A lone arginine stands out at this site, the only positively charged residue on a helical surface made up largely of acidic and hydrophobic side chains. The target was a DksA/TraR C4-type zinc finger protein from an unclassified Microbacterium, and the binder was a nanobody.

Target sequence: MRTDRPAGTTMSAGELAQARRLLEAELDRRQDIIRELEPRAIPTIDPVAYLTAAATRRVMDQIDAALDRIAEGTYGRCVRCGAAIVAGRLEVIPHAETCIECQNDVEAA

Starting nanobody: EVQLVESGGGVVQPGGSLRLSCVASRIPVRLVVMAWYRQTPGNQRDWLATISRTGATAYADSVKGRFTVSRDNAKNTVYLQMNSLRPEDTALYYCRDLRYGYWGQGTLVTVSS

A model of the two together, with the target as the first chain:
């Protein structure tokens, strides 16, 4: 829709293209996992498959949100405090929504 | 399952315009990130444009300023407006829903003099 906010991502076009590629590749991998697990992901039949599928869907939701932030021009900013997320964190977890400080606060709460 | 059908491809001279359509079934396009890609023979599919769930758009540098992605939620359709077409834009064009990973069959665009 819009990216007219004064503040936004500090990532270059090349860095955003890389992030988009990583997110899409991770989403593809997760889709394959869901496709394999979904037929047997029933709590009483295969509880491990059920829990794995649920966790996988939660990550896919985060990937969707990260792709939204790329298009919106806000990717790489912590959704809680607005600080830039350290590049090393995004290289490992491209769908990360929070900086390490805010992530620790959420988990401690 | 999600089904995506692209249309609007054809033959056009350099500098011309085309509008591609991608009609989705079984999923509302407003609820997923949708994207356009293109592919030439022997190559991987190249990303061109994305439209977010909120309607924000992003483009590859090679098409920025010439291509525009848009969405009509009432028709459950995503569009790719392609202006100032060049011979290197000749390709099979695909839409994709990024949540479930389905691809359409593609629509061929040929730009030749």
């Amino acid at each position: 829709m819009r990216t007219d906010r004064p503040a936004g991502t500090t990532m270059s076009a090349g860095e955003l293209a890389q992030a988009r590629r990583l997110l899409e590749a991770e989403l593809d991998r997760r889709q394959d996992i869901i496709r394999e697990l979904e037929p047997r992901a029933i709590p009483t039949i295969d509880p491990v498959a059920y829990l794995t599928a649920a966790a996988t869907r939660r990550v896919m939701d985060q990937i969707d949100a990260a792709l939204d932030r790329i298009a919106e021009g806000t990717y790489g900013r912590c959704v809680r405090c607005g600080a830039a997320i350290v590049a090393g964190r995004l290289e490992v977890i491209p769908h990360a929504e929070t900086c390490i400080e805010c992530q620790n606060d959420v988990e401690a709460a | 399952e999600v089904q995506l059908v692209e249309s609007g491809g054809g033959v056009v001279q350099p500098g011309g315009s085309l509008r591609l359509s991608c009609v989705a079934s079984r999923i509302p396009v407003r609820l997923v990130v949708m994207a356009w890609y293109r592919q030439t023979p022997g190559n991987q599919r190249d990303w061109l444009a994305t439209i977010s769930r909120t309607g924000a758009t992003a483009y590859a540098d090679s098409v920025k300023g010439r291509f525009t992605v848009s969405r009509d939620n009432a028709k459950n359709t995503v569009y790719l407006q392609m202006n100032s077409l060049r011979p290197e834009d000749t390709a099979l064009y695909y839409c994709r829903d990024l949540r479930y990973g389905y691809w359409g069959q593609g629509t061929l665009v040929t730009v030749s003099s």

All effects on binding were estimated from modeled structures, and none was tested experimentally. Numbering runs sequentially along each chain rather than by an antibody scheme. Replacements were always in the nanobody, and each trial was compared with the parent, the best design up to then. The starting design could not be placed reliably on the target.

In trial 1, the V33->T and S52->T variant's predicted affinity decreased. These replacements put a hydroxyl into CDR1 and an extra methyl into CDR2, but the binding mode stayed undefined.

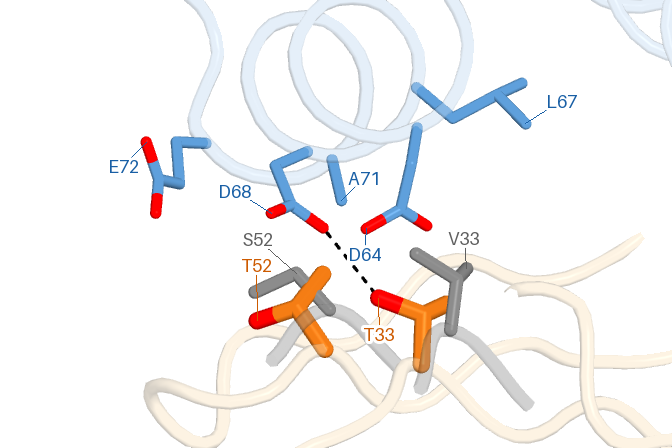
V33->T and S52->T with target D64, L67, D68, A71 and E72; close-ups show old side chains in gray, new ones in orange and target residues in blue. Throughout, dashed lines are the polar contacts of just the one model drawn; only those that persist from model to model count as bonds in the text.

Trial 2 combined V33->I with R53->S, and the predicted consequence was weakened binding. Removing a CDR2 positive charge may be costly against an acidic surface, though no dependable contacts were available to check that.

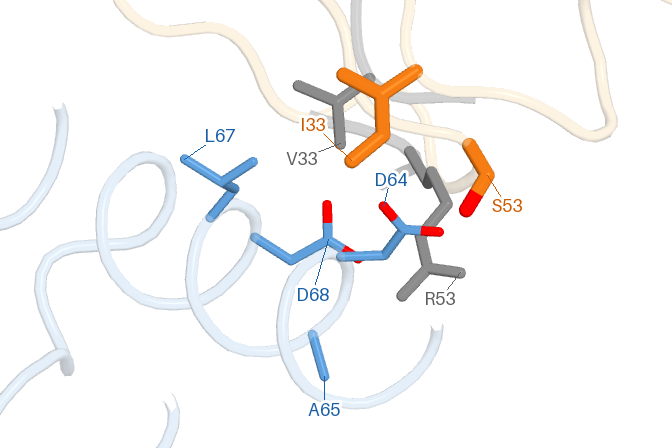
V33->I and R53->S with target D64, A65, L67 and D68.

With T57->E and R99->I in trial 3, the binder's modeled hold was weaker. An acid entered CDR2 and a base left CDR3, making the nanobody more negative, and its placement remained uncertain.

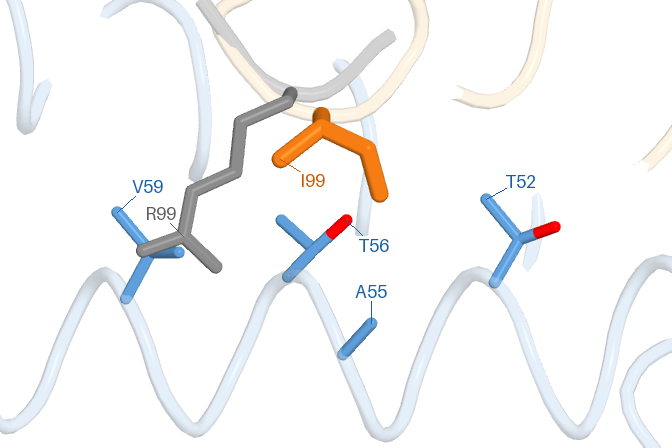
R99->I with target T52, A55, T56 and V59, the old binder laid onto the new pose.

Trial 4 made S52->Y and L98->M, and computed affinity fell. An aromatic ring in CDR2 and a more flexible hydrophobe in CDR3 yielded no trustworthy interface.

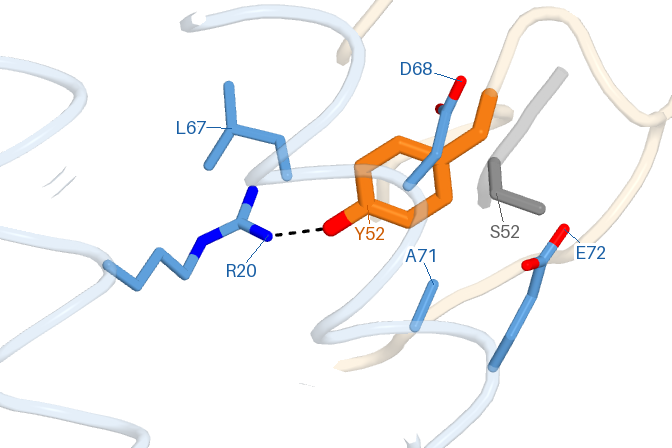
S52->Y with target R20, L67, D68, A71 and E72.

In trial 5, R53->K with Y100->Q roughly preserved predicted binding. Lysine kept the CDR2 charge while glutamine replaced a CDR3 ring. The binder was still unplaced, and the parent was retained.

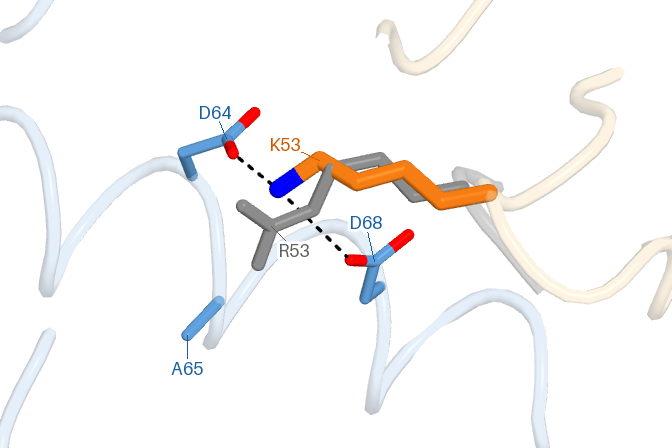
R53->K with target D64, A65 and D68.

The T50->Q and A56->F variant of trial 6 had a weaker predicted hold. Both replacements enlarged CDR2 side chains, and there was no settled orientation to explain the drop.

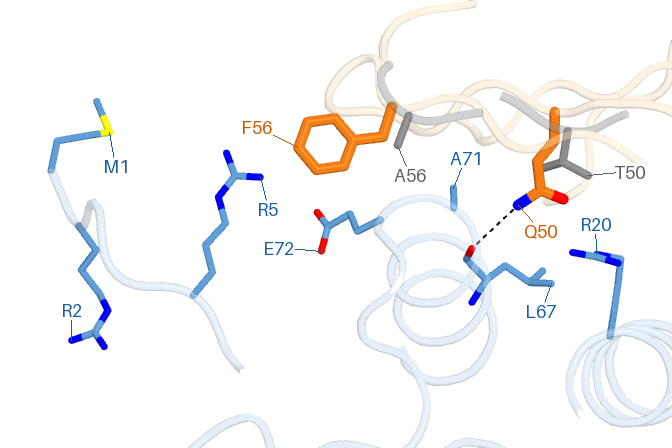
T50->Q and A56->F with target M1, R2, R5, R20, L67, A71 and E72.

For L98->E and R99->V in trial 7, expected affinity decreased. CDR3 went from positive to negative at this pair, plausibly a poor match for the target's acids, although the geometry stayed unresolved.

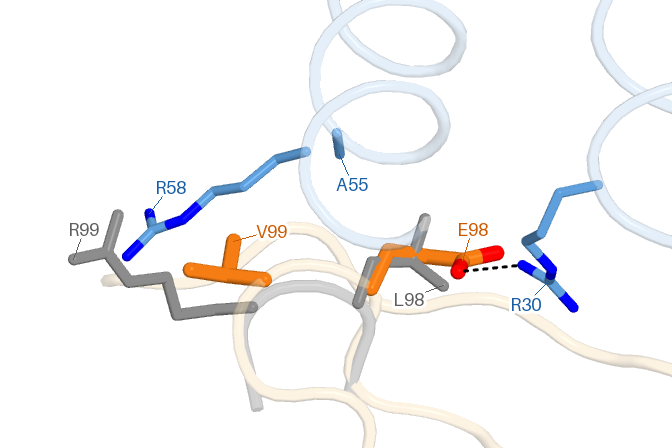
L98->E and R99->V with target R30, A55 and R58, the old binder laid onto the new pose.

Trial 8, L98->N with Y100->F, weakened modeled binding. CDR3 gained an amide and lost a hydroxyl, with no credible contacts to interpret.

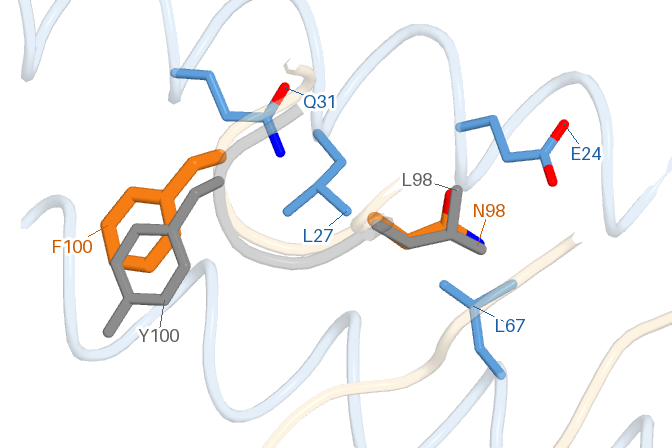
L98->N and Y100->F with target E24, L27, Q31 and L67.

In trial 9, T54->Y and A56->V loosened the predicted hold. The added hydrophobic bulk in CDR2 did not establish a binding mode, and the starting design remained the parent.

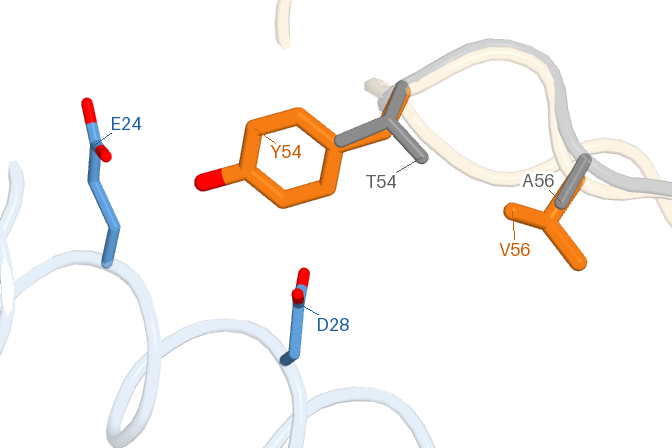
T54->Y and A56->V with target E24 and D28, the old binder laid onto the new pose.

In trial 10, the T54->K and A58->E variant's predicted affinity increased. A defined complex emerged, with CDR2's E58 forming a salt bridge to target R20, the lone arginine, and resting against target I70 and A71. K54 only grazed target E72. That made the R20 pairing the likelier anchor, though neither replacement was tried alone. This variant became the parent.

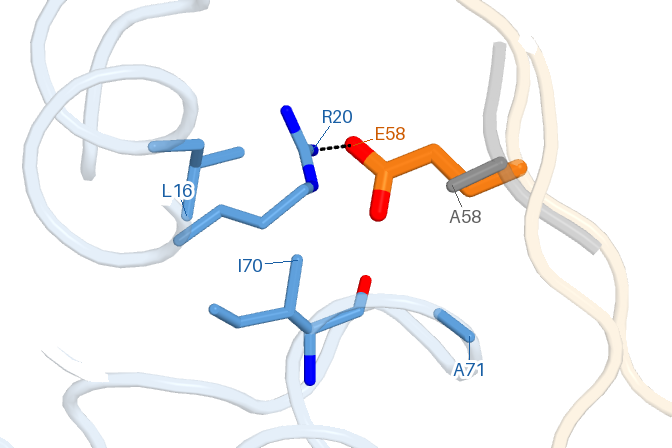
A58->E with target L16, R20, I70 and A71.

Trial 11 paired R53->L with E58->Y, and the computed consequence was greatly weakened binding. In the parent, R53 lay against target D68 and held it through a salt bridge and a backbone hydrogen bond, while E58 paired with target R20. Neutral side chains could keep neither charge pairing, which probably explained why the defined binding mode disappeared.

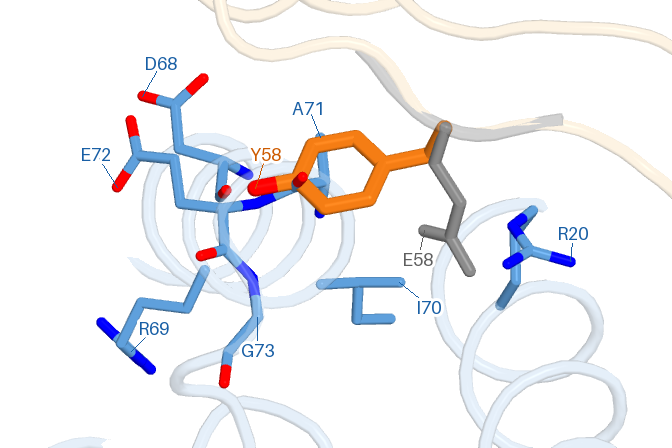
E58->Y with target R20, D68, R69, I70, A71, E72 and G73, the variant laid onto the earlier design's pose.

With L98->S and R99->K in trial 12, the binder's modeled hold was much stronger. L98 had rested on target L67, R99 had formed salt bridges with target D61 and D64, and both had made backbone hydrogen bonds to target Q31. Now S98 sat against target D64, while K99 kept the D61 bridge and met D64 through packing and a backbone hydrogen bond.

Elsewhere, binder V33 gained a backbone hydrogen bond to target D64 and contact with D68, and framework Y37 reached target E24. Binder S52 lost its packing with target D68, as did E58 with target I70 and A71. The smaller CDR3 side chains may have let the nanobody reseat around D64. Both replacements were carried forward.

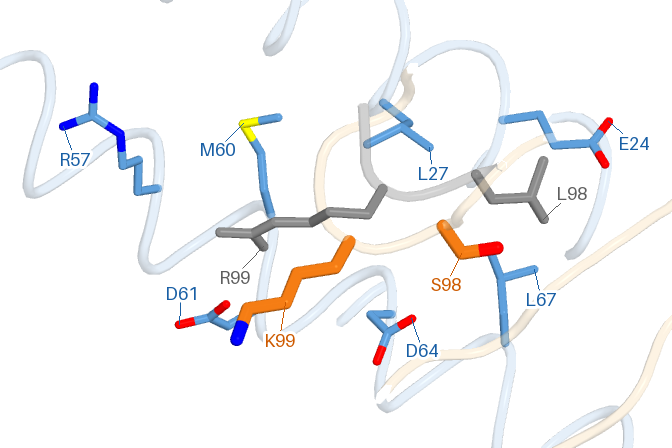
L98->S and R99->K with target E24, L27, R57, M60, D61, D64 and L67.

Trial 13 made K54->R and E58->D, and predicted affinity rose. The shorter D58 kept the salt bridge to target R20. K54 had by then been resting on target E72, whereas R54 only skimmed target D68 and E72. Both charges were conserved, and the contacts did not explain the gain. This became the new parent.

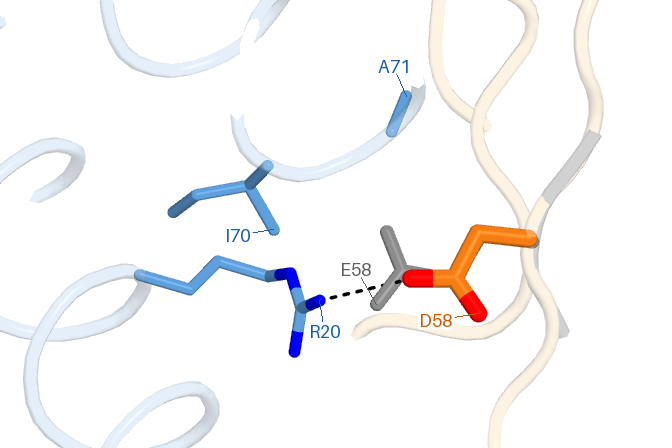
E58->D with target R20, I70 and A71.

In trial 14, T57->D with G101->I sharply weakened predicted binding. Position 57 stayed at the fringe of target A71. I101 pressed against target L27 and Q31, which glycine had only brushed, but binder K99 lost its packing with target D64. The extra bulk may have displaced CDR3, or the new acid may have been unwelcome near an acidic helix.

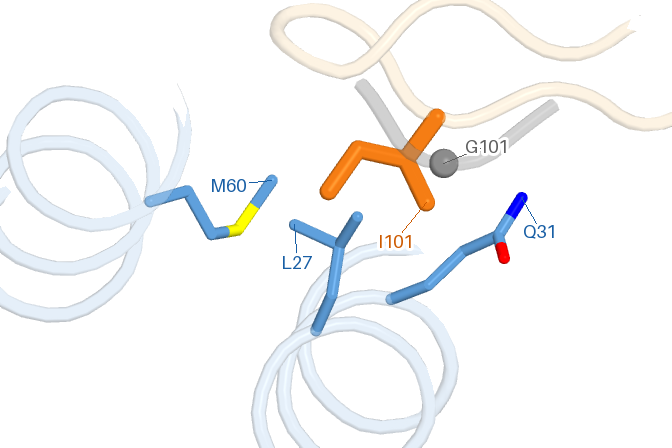
G101->I with target L27, Q31 and M60.

The L31->I and S98->R variant of trial 15 had a far weaker computed hold. Binder L31 had been marginal to target D64, while S98 sat directly against it, and the variant could no longer be placed reliably. Arginine might seem a natural partner for that aspartate, but it may have been too large for the space.

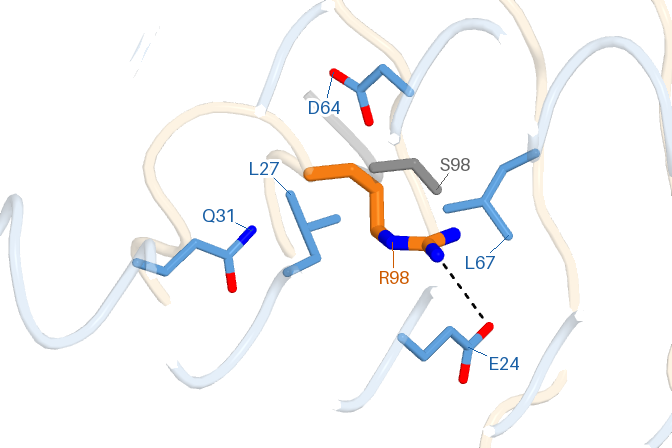
S98->R with target E24, L27, Q31, D64 and L67.

For V33->I and S98->V in trial 16, expected affinity decreased steeply. I33 still lay against target D64, L67 and D68 but lacked valine's backbone hydrogen bond to D64. V98 left D64, and both it and K99 made backbone hydrogen bonds to target Q31, as these positions had before trial 12. Binder D58 gained contact with target A71, but Y37, R53 and R96 lost packing with target E24, D68 and L27, respectively. Slightly bulkier side chains seemed to have undone the close seating on D64.

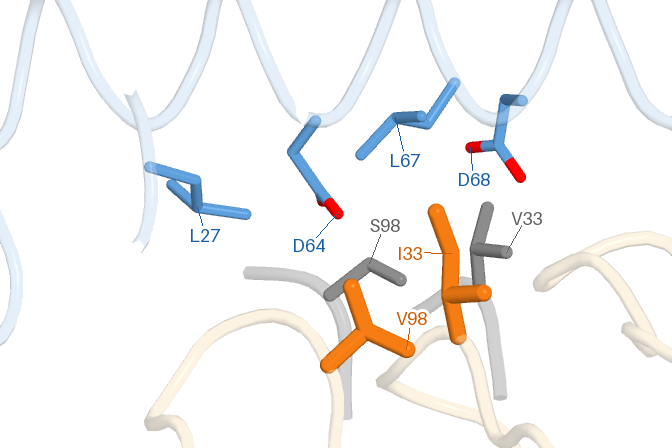
V33->I and S98->V with target L27, D64, L67 and D68.

Trial 17 combined T50->L with R54->K, and the modeled consequence was much weaker binding. Leucine rested on target A71 as threonine had, and K54 regained firmer contact with target E72, so the contacts offered no clear cause. Earlier parents had carried K54, which made leucine's bulk a reasonable but unproven suspect.

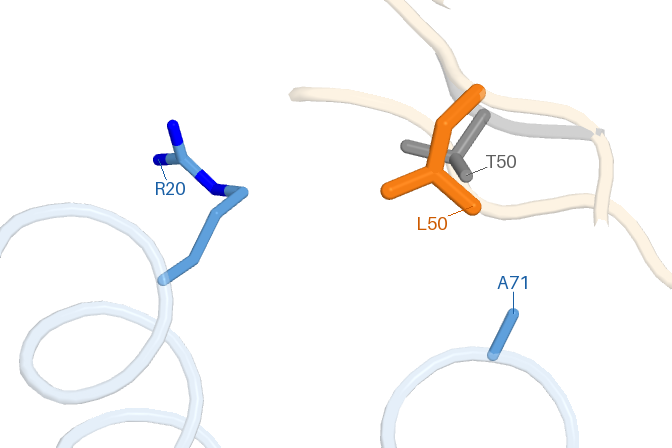
T50->L with target R20 and A71.

With S52->T and Y102->E in trial 18, the predicted hold was far weaker. S52 had nestled against target E72 and hydrogen-bonded to it. T52 instead lay against target D68 and A71 without that bond, and binder A56 also lost touch with E72. In CDR3, Y102 had skimmed target Q31 and E38, while E102 brushed only Q31. Losing the grip on E72 was a plausible cause, as was adding negative charge.

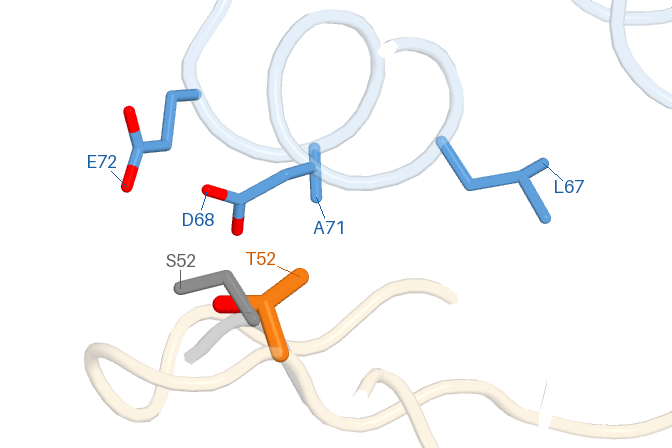
S52->T with target L67, D68, A71 and E72.

In trial 19, the T50->I and G101->P variant's computed affinity dropped greatly. T50 had rested on target A71 and G101 had hovered by target L27 and Q31, but the variant had no dependable placement. Isoleucine may have crowded CDR2, or proline may have blocked a CDR3 backbone shape that glycine allowed.

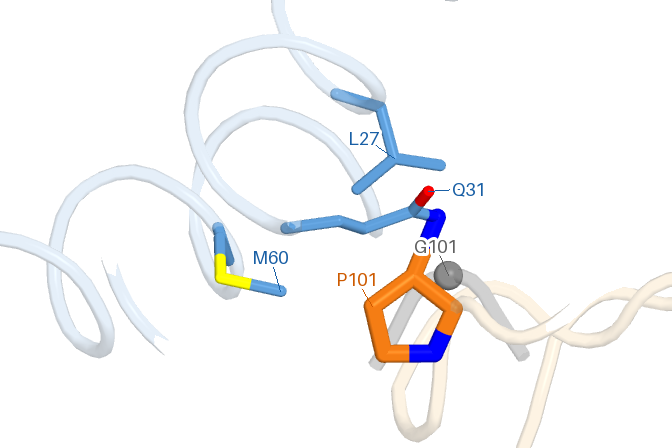
G101->P with target L27, Q31 and M60.

The best design overall came from trial 13 and differed from the start by T54->R, A58->D, L98->S and R99->K. Its predicted binding was far better than the starting nanobody's, although the modeled interface was only moderately certain.

Final nanobody: EVQLVESGGGVVQPGGSLRLSCVASRIPVRLVVMAWYRQTPGNQRDWLATISRRGATDYADSVKGRFTVSRDNAKNTVYLQMNSLRPEDTALYYCRDSKYGYWGQGTLVTVSS

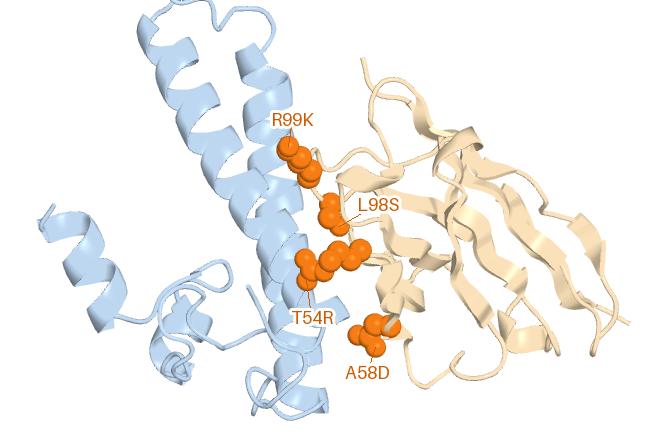
The whole final complex, with the target pale blue, the binder pale orange and side chains that differ from the start as orange spheres.

For this target, the predictions favored a binder that matched charges and kept its close-fitting side chains small. The binder's acid at 58 paired with target R20, which also supported framework W47. Its basic residues met the target's acids, with R53 bridging to D64 and lying along A65 and D68, K99 bridging to D61, and R96 bridging to D28 while resting on L27. Position 54 was basic too, but peripheral. Target D64 was the hub, surrounded by binder V33, R53, S98 and K99. Toward the edges, binder Y37 hydrogen-bonded to target E24, compact T50 sat on target A71, and S52 and A56 met target E72, the serine through a hydrogen bond.

The predictions argued against neutralizing binder positions 53 and 58 together, and against enlarging V33, T50, S52, S98 or G101, even where a bigger residue added local contact. Since every trial changed two positions, these preferences rested on paired replacements, and no single residue's contribution was isolated.